# A nanobody against the delta subunit of 2-oxoglutarate oxidoreductase

The target was the delta subunit of an archaeal 2-oxoglutarate oxidoreductase, and the binder was a nanobody, a single antibody domain. Residues are numbered sequentially along each chain as shown, not by an antibody scheme.

Target sequence: MSLNQQTQVSTRGKKSFEVLVIKDRCKECSLCIELCPPKILERDSSYNRFGYRPTRVTDNSKCVGCRICEYACPEFAIFVKEVKQ

Starting nanobody: EVQLAESGGGLVEPGGSLRLSCAASGRGIYILGLGWGRQAPGKQRELVATIHLGYRPVYVDSVKGRFTISRDNAKNTVYLQMNSLKPEDTAVYYCNALVRGPGHRRFLSWGQGTQVTVSS

Predicted complex (target, then binder):
């Protein structure tokens, strides 16, 4: 099987994603955790200023960029950002 | 409160196909998304496929290219077409719904499940 590595790599791009959590907005409803397909979100052991245990990201490298967590969060506490380079 | 009714499970040979259905109903609810999860014996429940309002379907890697999620908005029904089934697909399949109820509360509800067994 012959692959032009530079061309084949460029069709996949260098897109990666970062999941950002605004911890003090989170009210620990767990929707994002339950809906994350690669299961990279979990409840933090720490509490935020309002007594909730916010979502933390266990492995950003596995994020697939689906934005389901962002869509599901009623508190606007979690976002997905595309990161190049 | 949302009720979820799954159907379409059964016994199938490897390489075969099944189509699961799940009808969602309830008063005072708005369906934001529908999806499927599964739980194999001795394992945790995992998501399989999800279709949210305004978003493209999302699949886990192990089923991508073999399973297709679709929805019928008039019936509030979600389907999972499962092709090229493998023994490792054996599990109880659960429908789920992300709903917005009265007072803007959001909930994720799960159905009772339907057994899928892939075996010779």
């Amino acid at each position: 099987m012959s692959l032009n590595q530079q061309t084949q790599v460029s069709t996949r791009g260098k897109k990666s994603f970062e999941v950002l959590v605004i911890k003090d907005r989170c009210k620990e409803c767990s929707l994002c955790i339950e809906l994350c397909p690669p299961k990279i979100l979990e409840r933090d052991s720490s509490y935020n200023r309002f007594g909730y245990r916010p979502t933390r990201v266990t492995d950003n490298s596995k994020c697939v960029g689906c934005r389901i967590c962002e869509y599901a969060c009623p508190e606007f506490a979690i976002f997905v950002k595309e990161v190049k380079q | 409160e949302v009720q979820l009714a799954e159907s379409g499970g059964g016994l199938v040979e490897p390489g075969g196909s099944l189509r699961l259905s799940c009808a969602a109903s309830g008063r005072g609810i708005y369906i934001l998304g529908l999806g499927w999860g599964r739980q194999a014996p001795g394992k945790q429940r995992e998501l399989v496929a999800t279709i949210h309002l305004g978003y493209r379907p999302v699949y886990v890697d192990s089923v991508k290219g073999r399973f297709t999620i679709s929805r019928d908005n008039a019936k509030n029904t979600v389907y999972l077409q499962m092709n090229s089934l493998k023994p490792e697909d054996t599990a109880v399949y659960y429908c789920n719904a992300l709903v917005r109820g009265p007072g803007h509360r959001r909930f994720l509800s799960w159905g009772q499940g339907t057994q899928v067994t892939v075996s010779s």

Everything that follows, structures and effects on binding alike, came from a structure prediction model; these are reasoned guesses, and nothing was measured.

The site on the target combined two helical stretches, carrying L31, E34, L35, I68, Y71 and A72, with loop residues P37, K39, C66, R67 and P74. Most of that surface is hydrophobic, with the charges of E34, K39 and R67 around it.

In the starting model, four nanobody residues met the target's Y71: L32 in CDR1, H52 and Y55 in CDR2, and R106 in CDR3. L32 also made a backbone hydrogen bond to Y71. T50 and V58 in CDR2 reached I68, and V58 also touched C66. In CDR3, L98 sat against L31, L35 and A72, while L108 lay against E34 and L35. From the framework, L47 covered L35, C36 and P37, V60 touched P37, and R45 made a backbone hydrogen bond to K39.

Each step below altered the best design so far, which I'll call the reference.

## Step 1: L to I at position 32

This CDR1 mutation was predicted to be damaging, so the reference stayed as it was. L32 had rested against the target's Y71 and bonded to it through its backbone. With isoleucine, the model could not settle on a reliable placement, so the new contacts are unknown. Leucine and isoleucine match in size and polarity; the difference is that isoleucine branches closer to the backbone, which may have suited this spot less well.

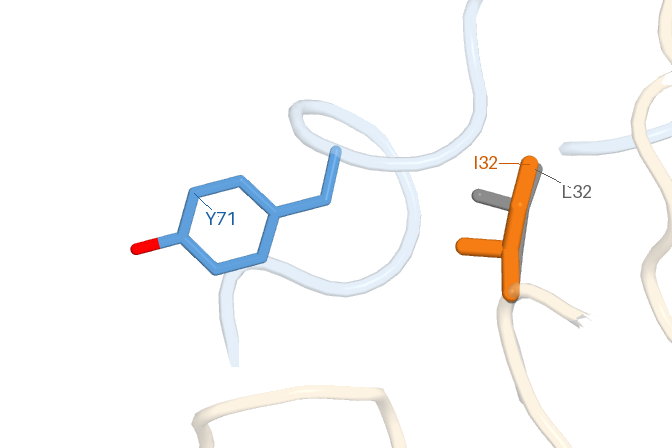
L to I at position 32 beside the target's Y71, with the old side chain in gray, the new one in orange and the target in blue. Each close-up shows one of several predicted models, with close polar atoms joined by dashes; only those that persist from model to model count as bonds in the text.

## Step 2: H to Y at position 52, with G to T at position 54

Together, these two CDR2 mutations were predicted to be tolerated, with no real change either way, and the reference was kept. H52 had touched the target's Y71; tyrosine kept that contact and added I68. T54 made only a slight, marginal contact with Y71, where G54 had made none that lasted. Elsewhere, L32 lost its side-chain contact with Y71, L47 its contact with C36, and T50 its contact with I68. The gains and losses may simply have offset each other.

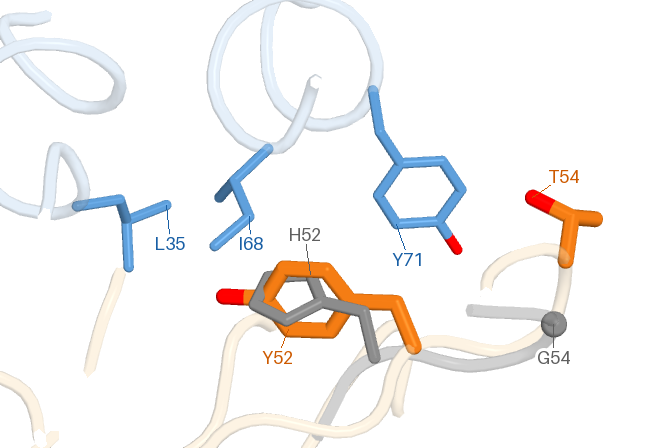
H to Y at position 52 and G to T at position 54, near the target's L35, I68 and Y71.

## Step 3: L to Y at position 32

The predicted effect was negative, and the reference did not move. The leucine being replaced held the target's Y71 through both its side chain and its backbone. No dependable pose came back for the tyrosine version, so we can't say what the new ring touched. Tyrosine is larger and more polar than leucine, and either property could have been unwelcome here.

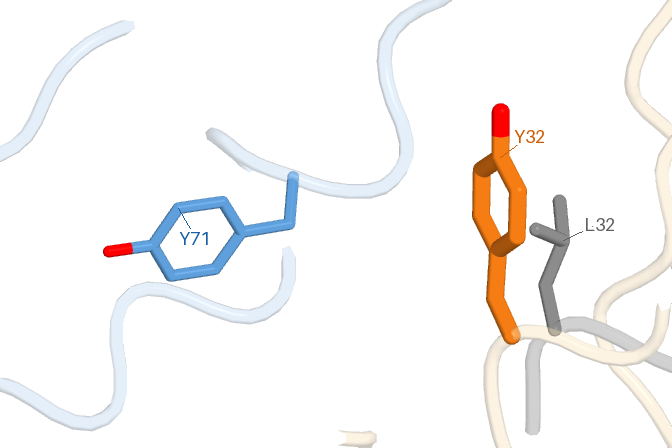
L to Y at position 32, beside the target's Y71.

## Step 4: L to W at position 32

Tryptophan at the same position was also predicted to be damaging, and the reference was retained. The contacts at stake were again the side-chain contact and backbone hydrogen bond to the target's Y71. The model did not place the variant with any certainty. Tryptophan is much bulkier than leucine, so a lack of room is a reasonable suspicion, though not something the contacts demonstrate.

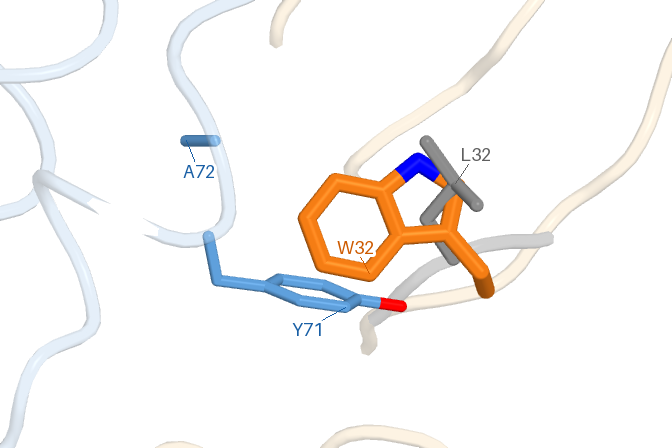
L to W at position 32, laid onto the earlier design's pose, with the target's Y71 and A72.

## Step 5: R to G at position 106, with F to Y at position 107

This CDR3 pair was predicted to be damaging, leaving the reference in place. R106 had used its side chain to hydrogen-bond to the backbone of the target's Y71 and A72, and had also lain against P74. F107 had only grazed L31. Glycine has no side chain with which to replace those arginine contacts, which probably hurt. Still, the two mutations came together, and the pose was too uncertain to divide the blame.

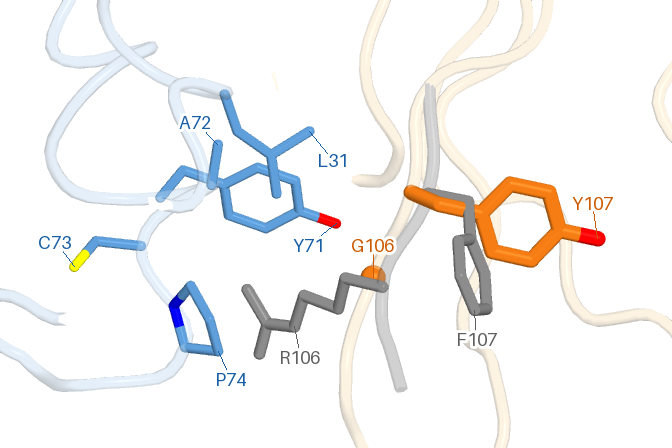
R to G at position 106 and F to Y at position 107, laid onto the earlier design's pose, with the target's L31, Y71, A72, C73 and P74.

## Step 6: L to V at position 32, with V to I at position 58

The predicted effect of this pair was negative, so the reference carried on unchanged. L32 was the residue facing the target's Y71, while V58 in CDR2 touched C66 and I68. Valine is smaller than leucine and may have filled less of the space by Y71; isoleucine is slightly larger than valine. With no trustworthy pose for the pair, neither change could be singled out.

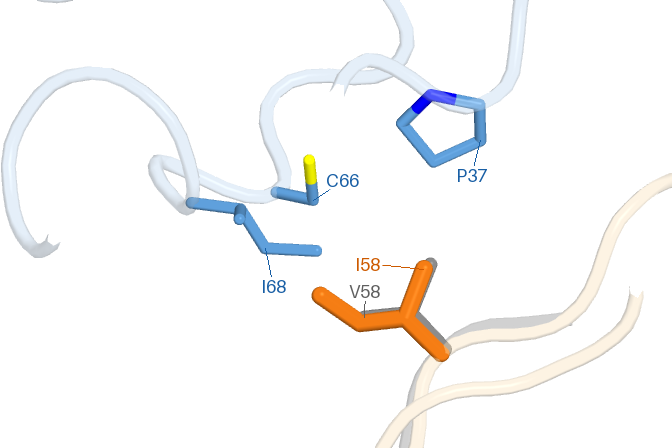
V to I at position 58, laid onto the earlier design's pose, with the target's P37, C66 and I68.

## Step 7: L to I at position 32, with L to F at position 98

Again the prediction was damaging, and the reference stood. L98 in CDR3 had nestled among the target's L31, L35 and A72. Phenylalanine is also hydrophobic but larger, and it may have been hard to fit there. However, L to I at position 32 had already been predicted to be damaging alone, so this step says little about position 98, and the modelled pose was not firm enough to help.

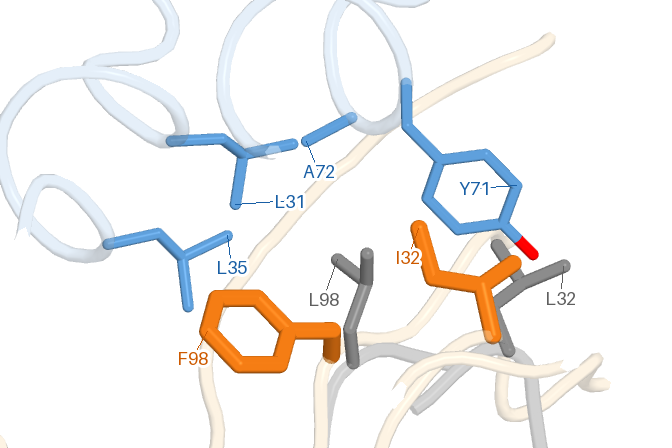
L to F at position 98 and L to I at position 32, laid onto the earlier design's pose, with the target's L31, L35, Y71 and A72.

## Step 8: R to G at position 106, with F to L at position 107

Here too the predicted effect was negative, and the reference was not replaced. The arginine lost was the one bonding to the backbone of the target's Y71 and A72. F107, which had made a faint contact with L31, became a smaller, non-aromatic leucine. Losing the arginine side chain is the likelier problem, since glycine offers no substitute, but position 107 changed as well and the variant's contacts were unresolved.

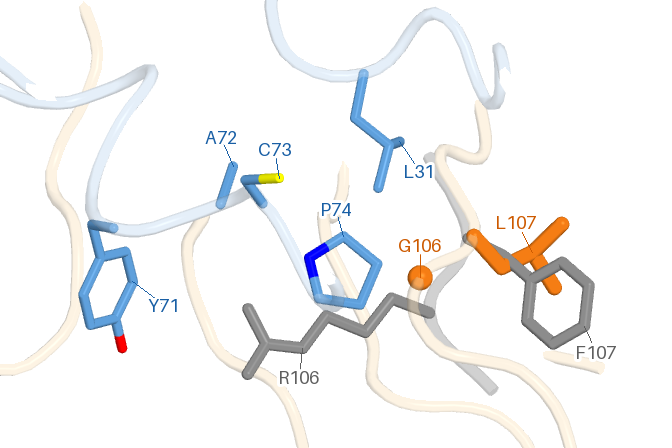
R to G at position 106 and F to L at position 107, laid onto the earlier design's pose, with the target's L31, Y71, A72, C73 and P74.

## Step 9: L to V at position 32, Y to F at position 55 and L to V at position 108

This triple mutation was predicted to be damaging, so we stayed with the reference. L32 and Y55 had both touched the target's Y71, and L108 had covered E34 and L35. Two leucines became smaller valines, while Y55 lost its hydroxyl but kept its ring. Reduced hydrophobic coverage is a possible reason. The model offered no clear pose, and the three effects can't be separated.

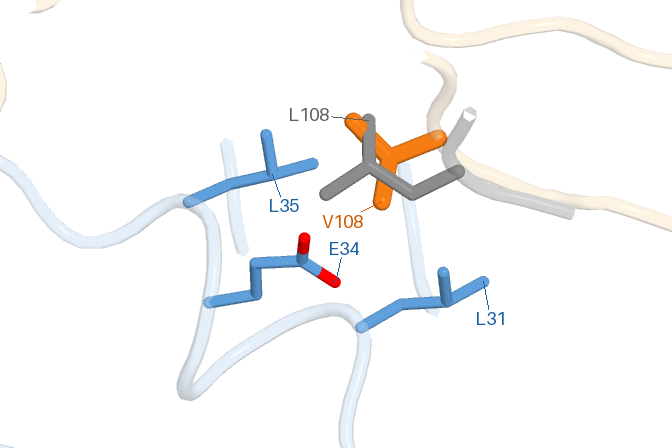
L to V at position 108, near the target's L31, E34 and L35.

## Step 10: L to M at position 108

On its own, this CDR3 mutation was predicted to be damaging, and the reference remained. L108 had sat against the target's E34 and L35. Methionine is hydrophobic too, but longer and more flexible, so it may have filled this spot less neatly. That is only a guess, because the variant's own contacts could not be read with confidence.

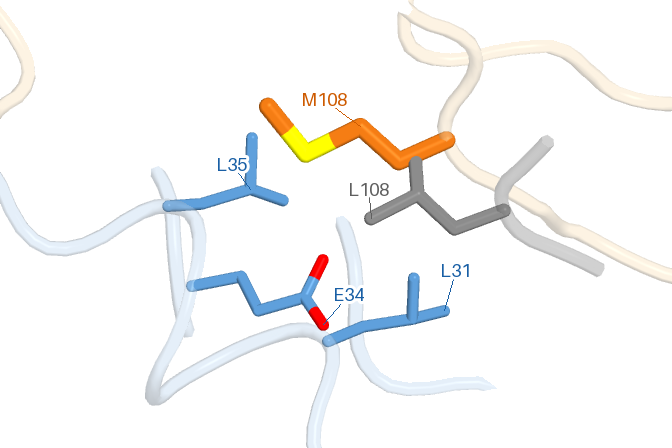
L to M at position 108, near the target's L31, E34 and L35.

## Step 11: Y to G at position 55, with L to F at position 108

The pair was predicted to be damaging, and the reference held. Glycine removed the Y55 side chain that had met the target's Y71, while phenylalanine put a larger ring where L108 had touched E34 and L35. Either the lost contact or the added bulk could have been responsible; without a reliable pose, the step doesn't say which.

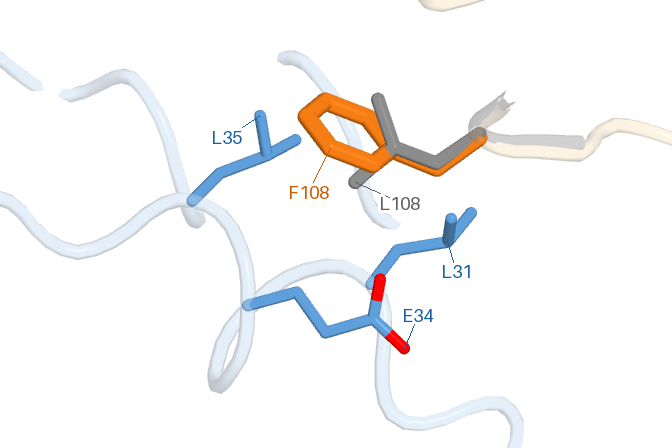
L to F at position 108, laid onto the earlier design's pose, with the target's L31, E34 and L35.

## Step 12: V to I at position 58, with L to F at position 108

Another negative effect was predicted, with no change of reference. V58 had touched the target's C66 and I68, and L108 had touched E34 and L35. Both replacements stayed hydrophobic but grew, so crowding is a plausible reason. The model left the new arrangement undecided, and the pair gives no separate verdict on either position.

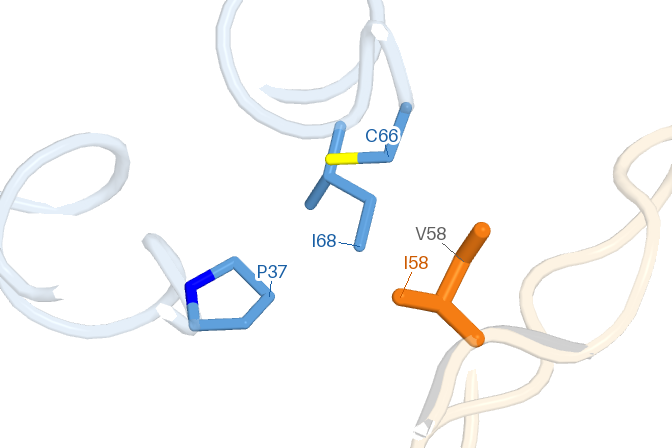
V to I at position 58, laid onto the earlier design's pose, with the target's P37, C66 and I68.

## Step 13: L to I at position 98, R to Q at position 106 and L to K at position 108

This CDR3 triple was predicted to be strongly damaging, and the reference was untouched. Lost together were L98 against the target's L31, L35 and A72, R106 with its bonds to the backbone of Y71 and A72, and L108 against E34 and L35. Glutamine is shorter than arginine and uncharged, and lysine puts a charge where a hydrophobic side chain had met L35. The lysine may have been especially costly, but no pose was clear enough to confirm it.

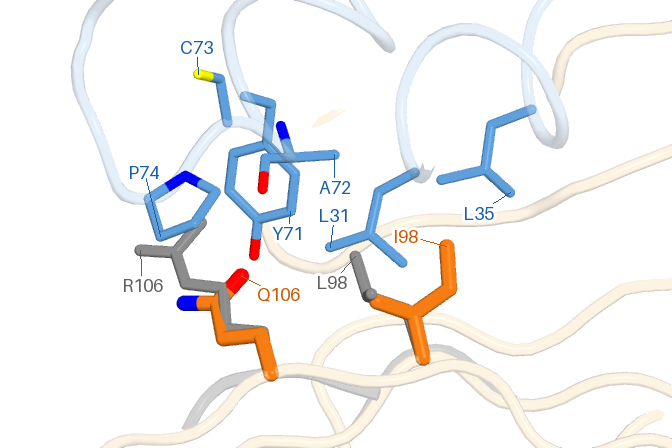
R to Q at position 106 and L to I at position 98, laid onto the earlier design's pose, with the target's L31, L35, Y71, A72, C73 and P74.

## Step 14: L to M at position 32

This mutation was predicted to be advantageous, and the methionine version became the new reference. M32 kept both the side-chain contact and the backbone hydrogen bond to the target's Y71. Elsewhere, V58 gained a contact with P37. Methionine is hydrophobic, slender and unbranched, so it may have followed Y71's surface more easily than the branched or bulky alternatives. The contacts at position 32 itself barely differed, so they don't fully explain the gain.

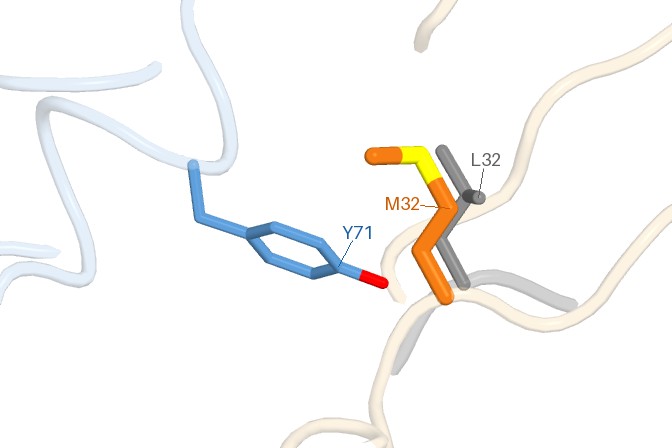
L to M at position 32, beside the target's Y71.

## Step 15: H to F at position 52

The predicted effect was positive, and F52 was carried forward in the reference. In the M32 design, H52 had touched the target's I68 and Y71, and phenylalanine kept both contacts. V58 lost its recent contact with P37, which evidently did not outweigh the benefit. A plausible reason is that a nonpolar ring suited these two neighbors better than the more polar histidine.

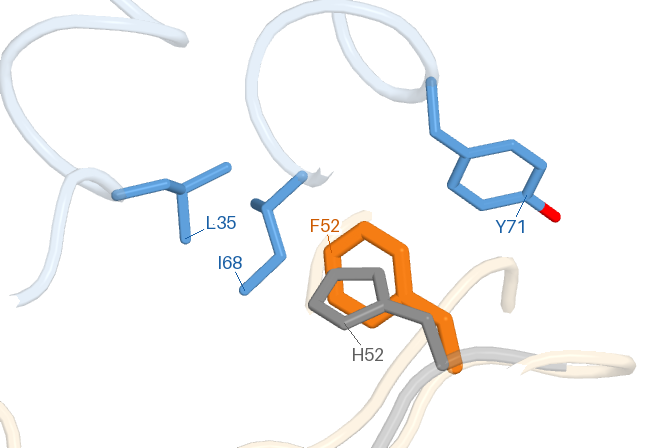
H to F at position 52, near the target's L35, I68 and Y71.

## Step 16: T to L at position 50, with R to I at position 106

Together, these were predicted to be advantageous, and both entered the reference. T50 had touched only the target's I68; leucine, larger and fully hydrophobic, reached L35 as well. At position 106, isoleucine gave up arginine's hydrogen bonds to the backbone of Y71, A72 and C73 and its contact with A72. It kept P74 and gained L31. The added hydrophobic contact may have paid for the lost bonds, but the pair alone can't show how the benefit was shared.

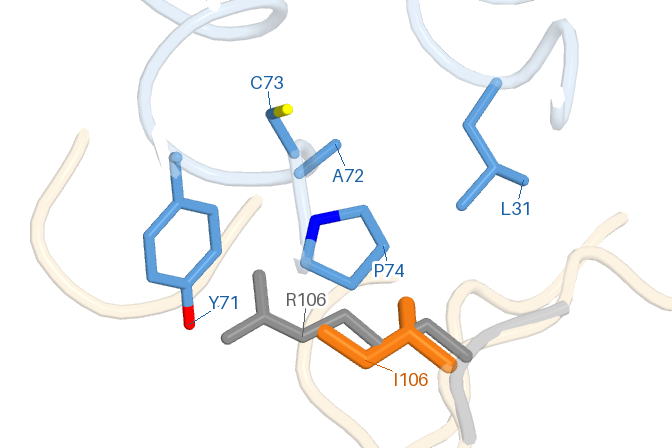
R to I at position 106, with the target's L31, Y71, A72, C73 and P74.

## Step 17: L to F at position 108

Tested alone in the improved reference, this mutation was predicted to be strongly damaging, and it was not adopted. L108 was still covering the target's E34 and L35. Phenylalanine's greater size is the simplest suspect, although the model gave no settled pose in which to see a clash.

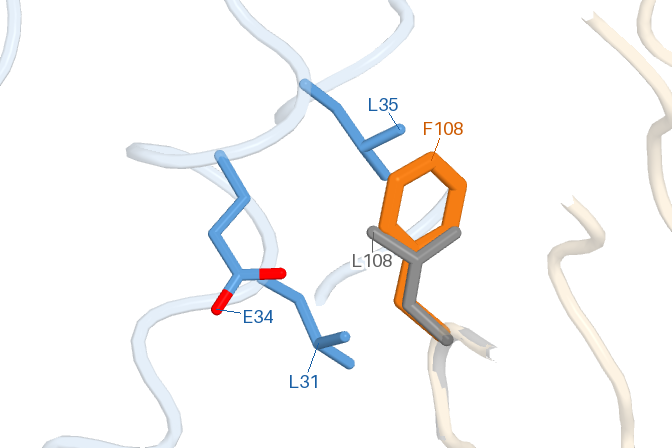
L to F at position 108, laid onto the earlier design's pose, with the target's L31, E34 and L35.

## Step 18: L to F at position 50, F to S at position 52 and Y to L at position 55

This CDR2 triple was predicted to be advantageous, and all three changes joined the reference. F50 kept the target's L35 and I68 and added Y71. S52, much smaller than phenylalanine, held on to Y71 but gave up L35 and I68. L55 kept R67 and Y71 and gained I68, while L98 also picked up Y71. Hydrophobic contact seems to have been redistributed across the loop, with the small serine perhaps leaving room for its neighbors. No single change can claim the gain.

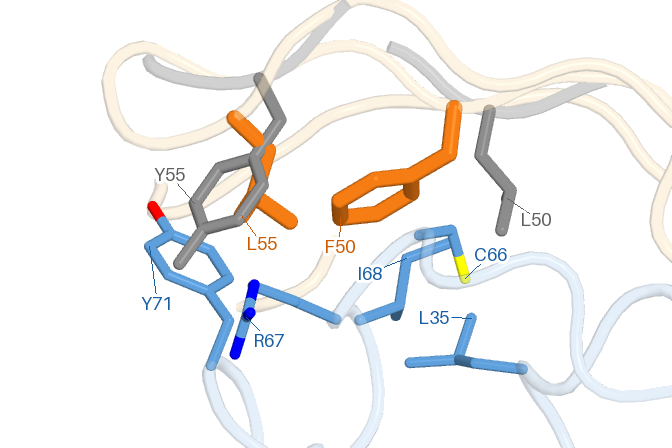
Y to L at position 55 and L to F at position 50, near the target's L35, C66, R67, I68 and Y71.

## Step 19: I to R at position 106

Restoring arginine was predicted to be tolerated, roughly level with the reference, which kept its isoleucine. R106 regained side-chain hydrogen bonds to the backbone of the target's Y71, A72 and C73 and kept P74, but lost L31. Polar bonding and hydrophobic contact may be near-equal trades here.

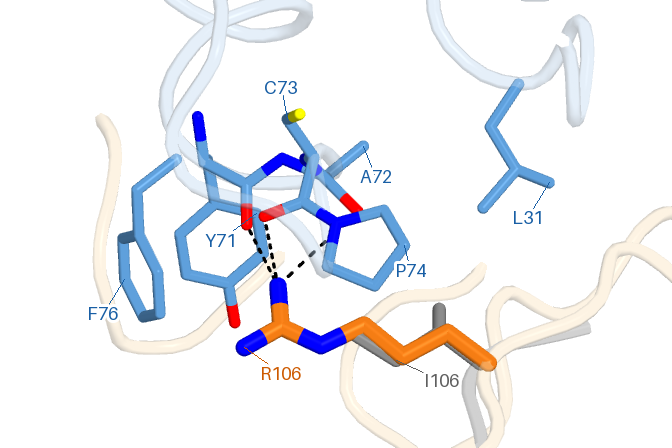
I to R at position 106, with the target's L31, Y71, A72, C73, P74 and F76.

## The final design and what this target wants

The best design was the reference from step 18, carrying M32, F50, S52, L55 and I106. It was predicted to be far better than the start, with a confidently modelled interface.

Final nanobody: EVQLAESGGGLVEPGGSLRLSCAASGRGIYIMGLGWGRQAPGKQRELVAFISLGLRPVYVDSVKGRFTISRDNAKNTVYLQMNSLKPEDTAVYYCNALVRGPGHRIFLSWGQGTQVTVSS

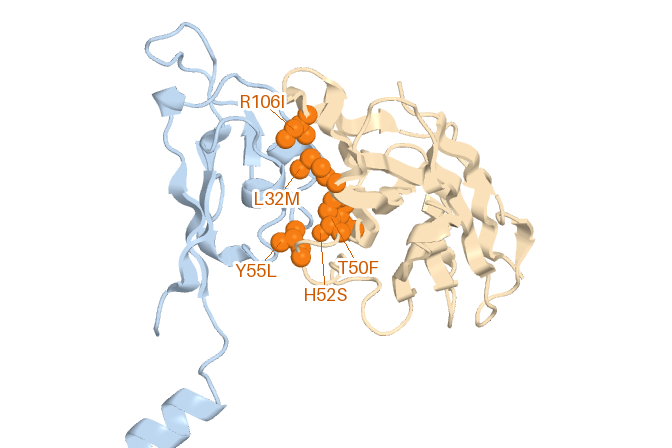
The whole final complex, with the target in pale blue, the nanobody in pale orange and the side chains that differ from the start as orange spheres.

The predictions favor a mostly hydrophobic binder surface centered on the target's Y71, with L35 and I68 alongside it. At position 32, they favor methionine: leucine was workable, while isoleucine, tyrosine and tryptophan each failed alone, and valine failed only in combinations.

In CDR2, they favor a large hydrophobic residue at position 50 and leucine at 55, beside a small serine at 52, though these arrived as a set. Phenylalanine at 52 also helped earlier, so the best choice there seems to depend on its neighbors. Valine at 58 is the safe choice; isoleucine was never tried alone.

In CDR3, leucine at 108 is the firmest lesson. Methionine and phenylalanine were each damaging alone, and valine and lysine appeared only in losing combinations. Leucine at 98 is worth keeping, though its replacements were never isolated. Position 106 accepts either isoleucine, for hydrophobic contact, or arginine, for bonds to the target's backbone; glycine and glutamine look unwise, but were tested only alongside other changes. R45 and L47 kept their contacts with K39 and with L35 and P37, and were never varied, so the sensible course is to leave them alone.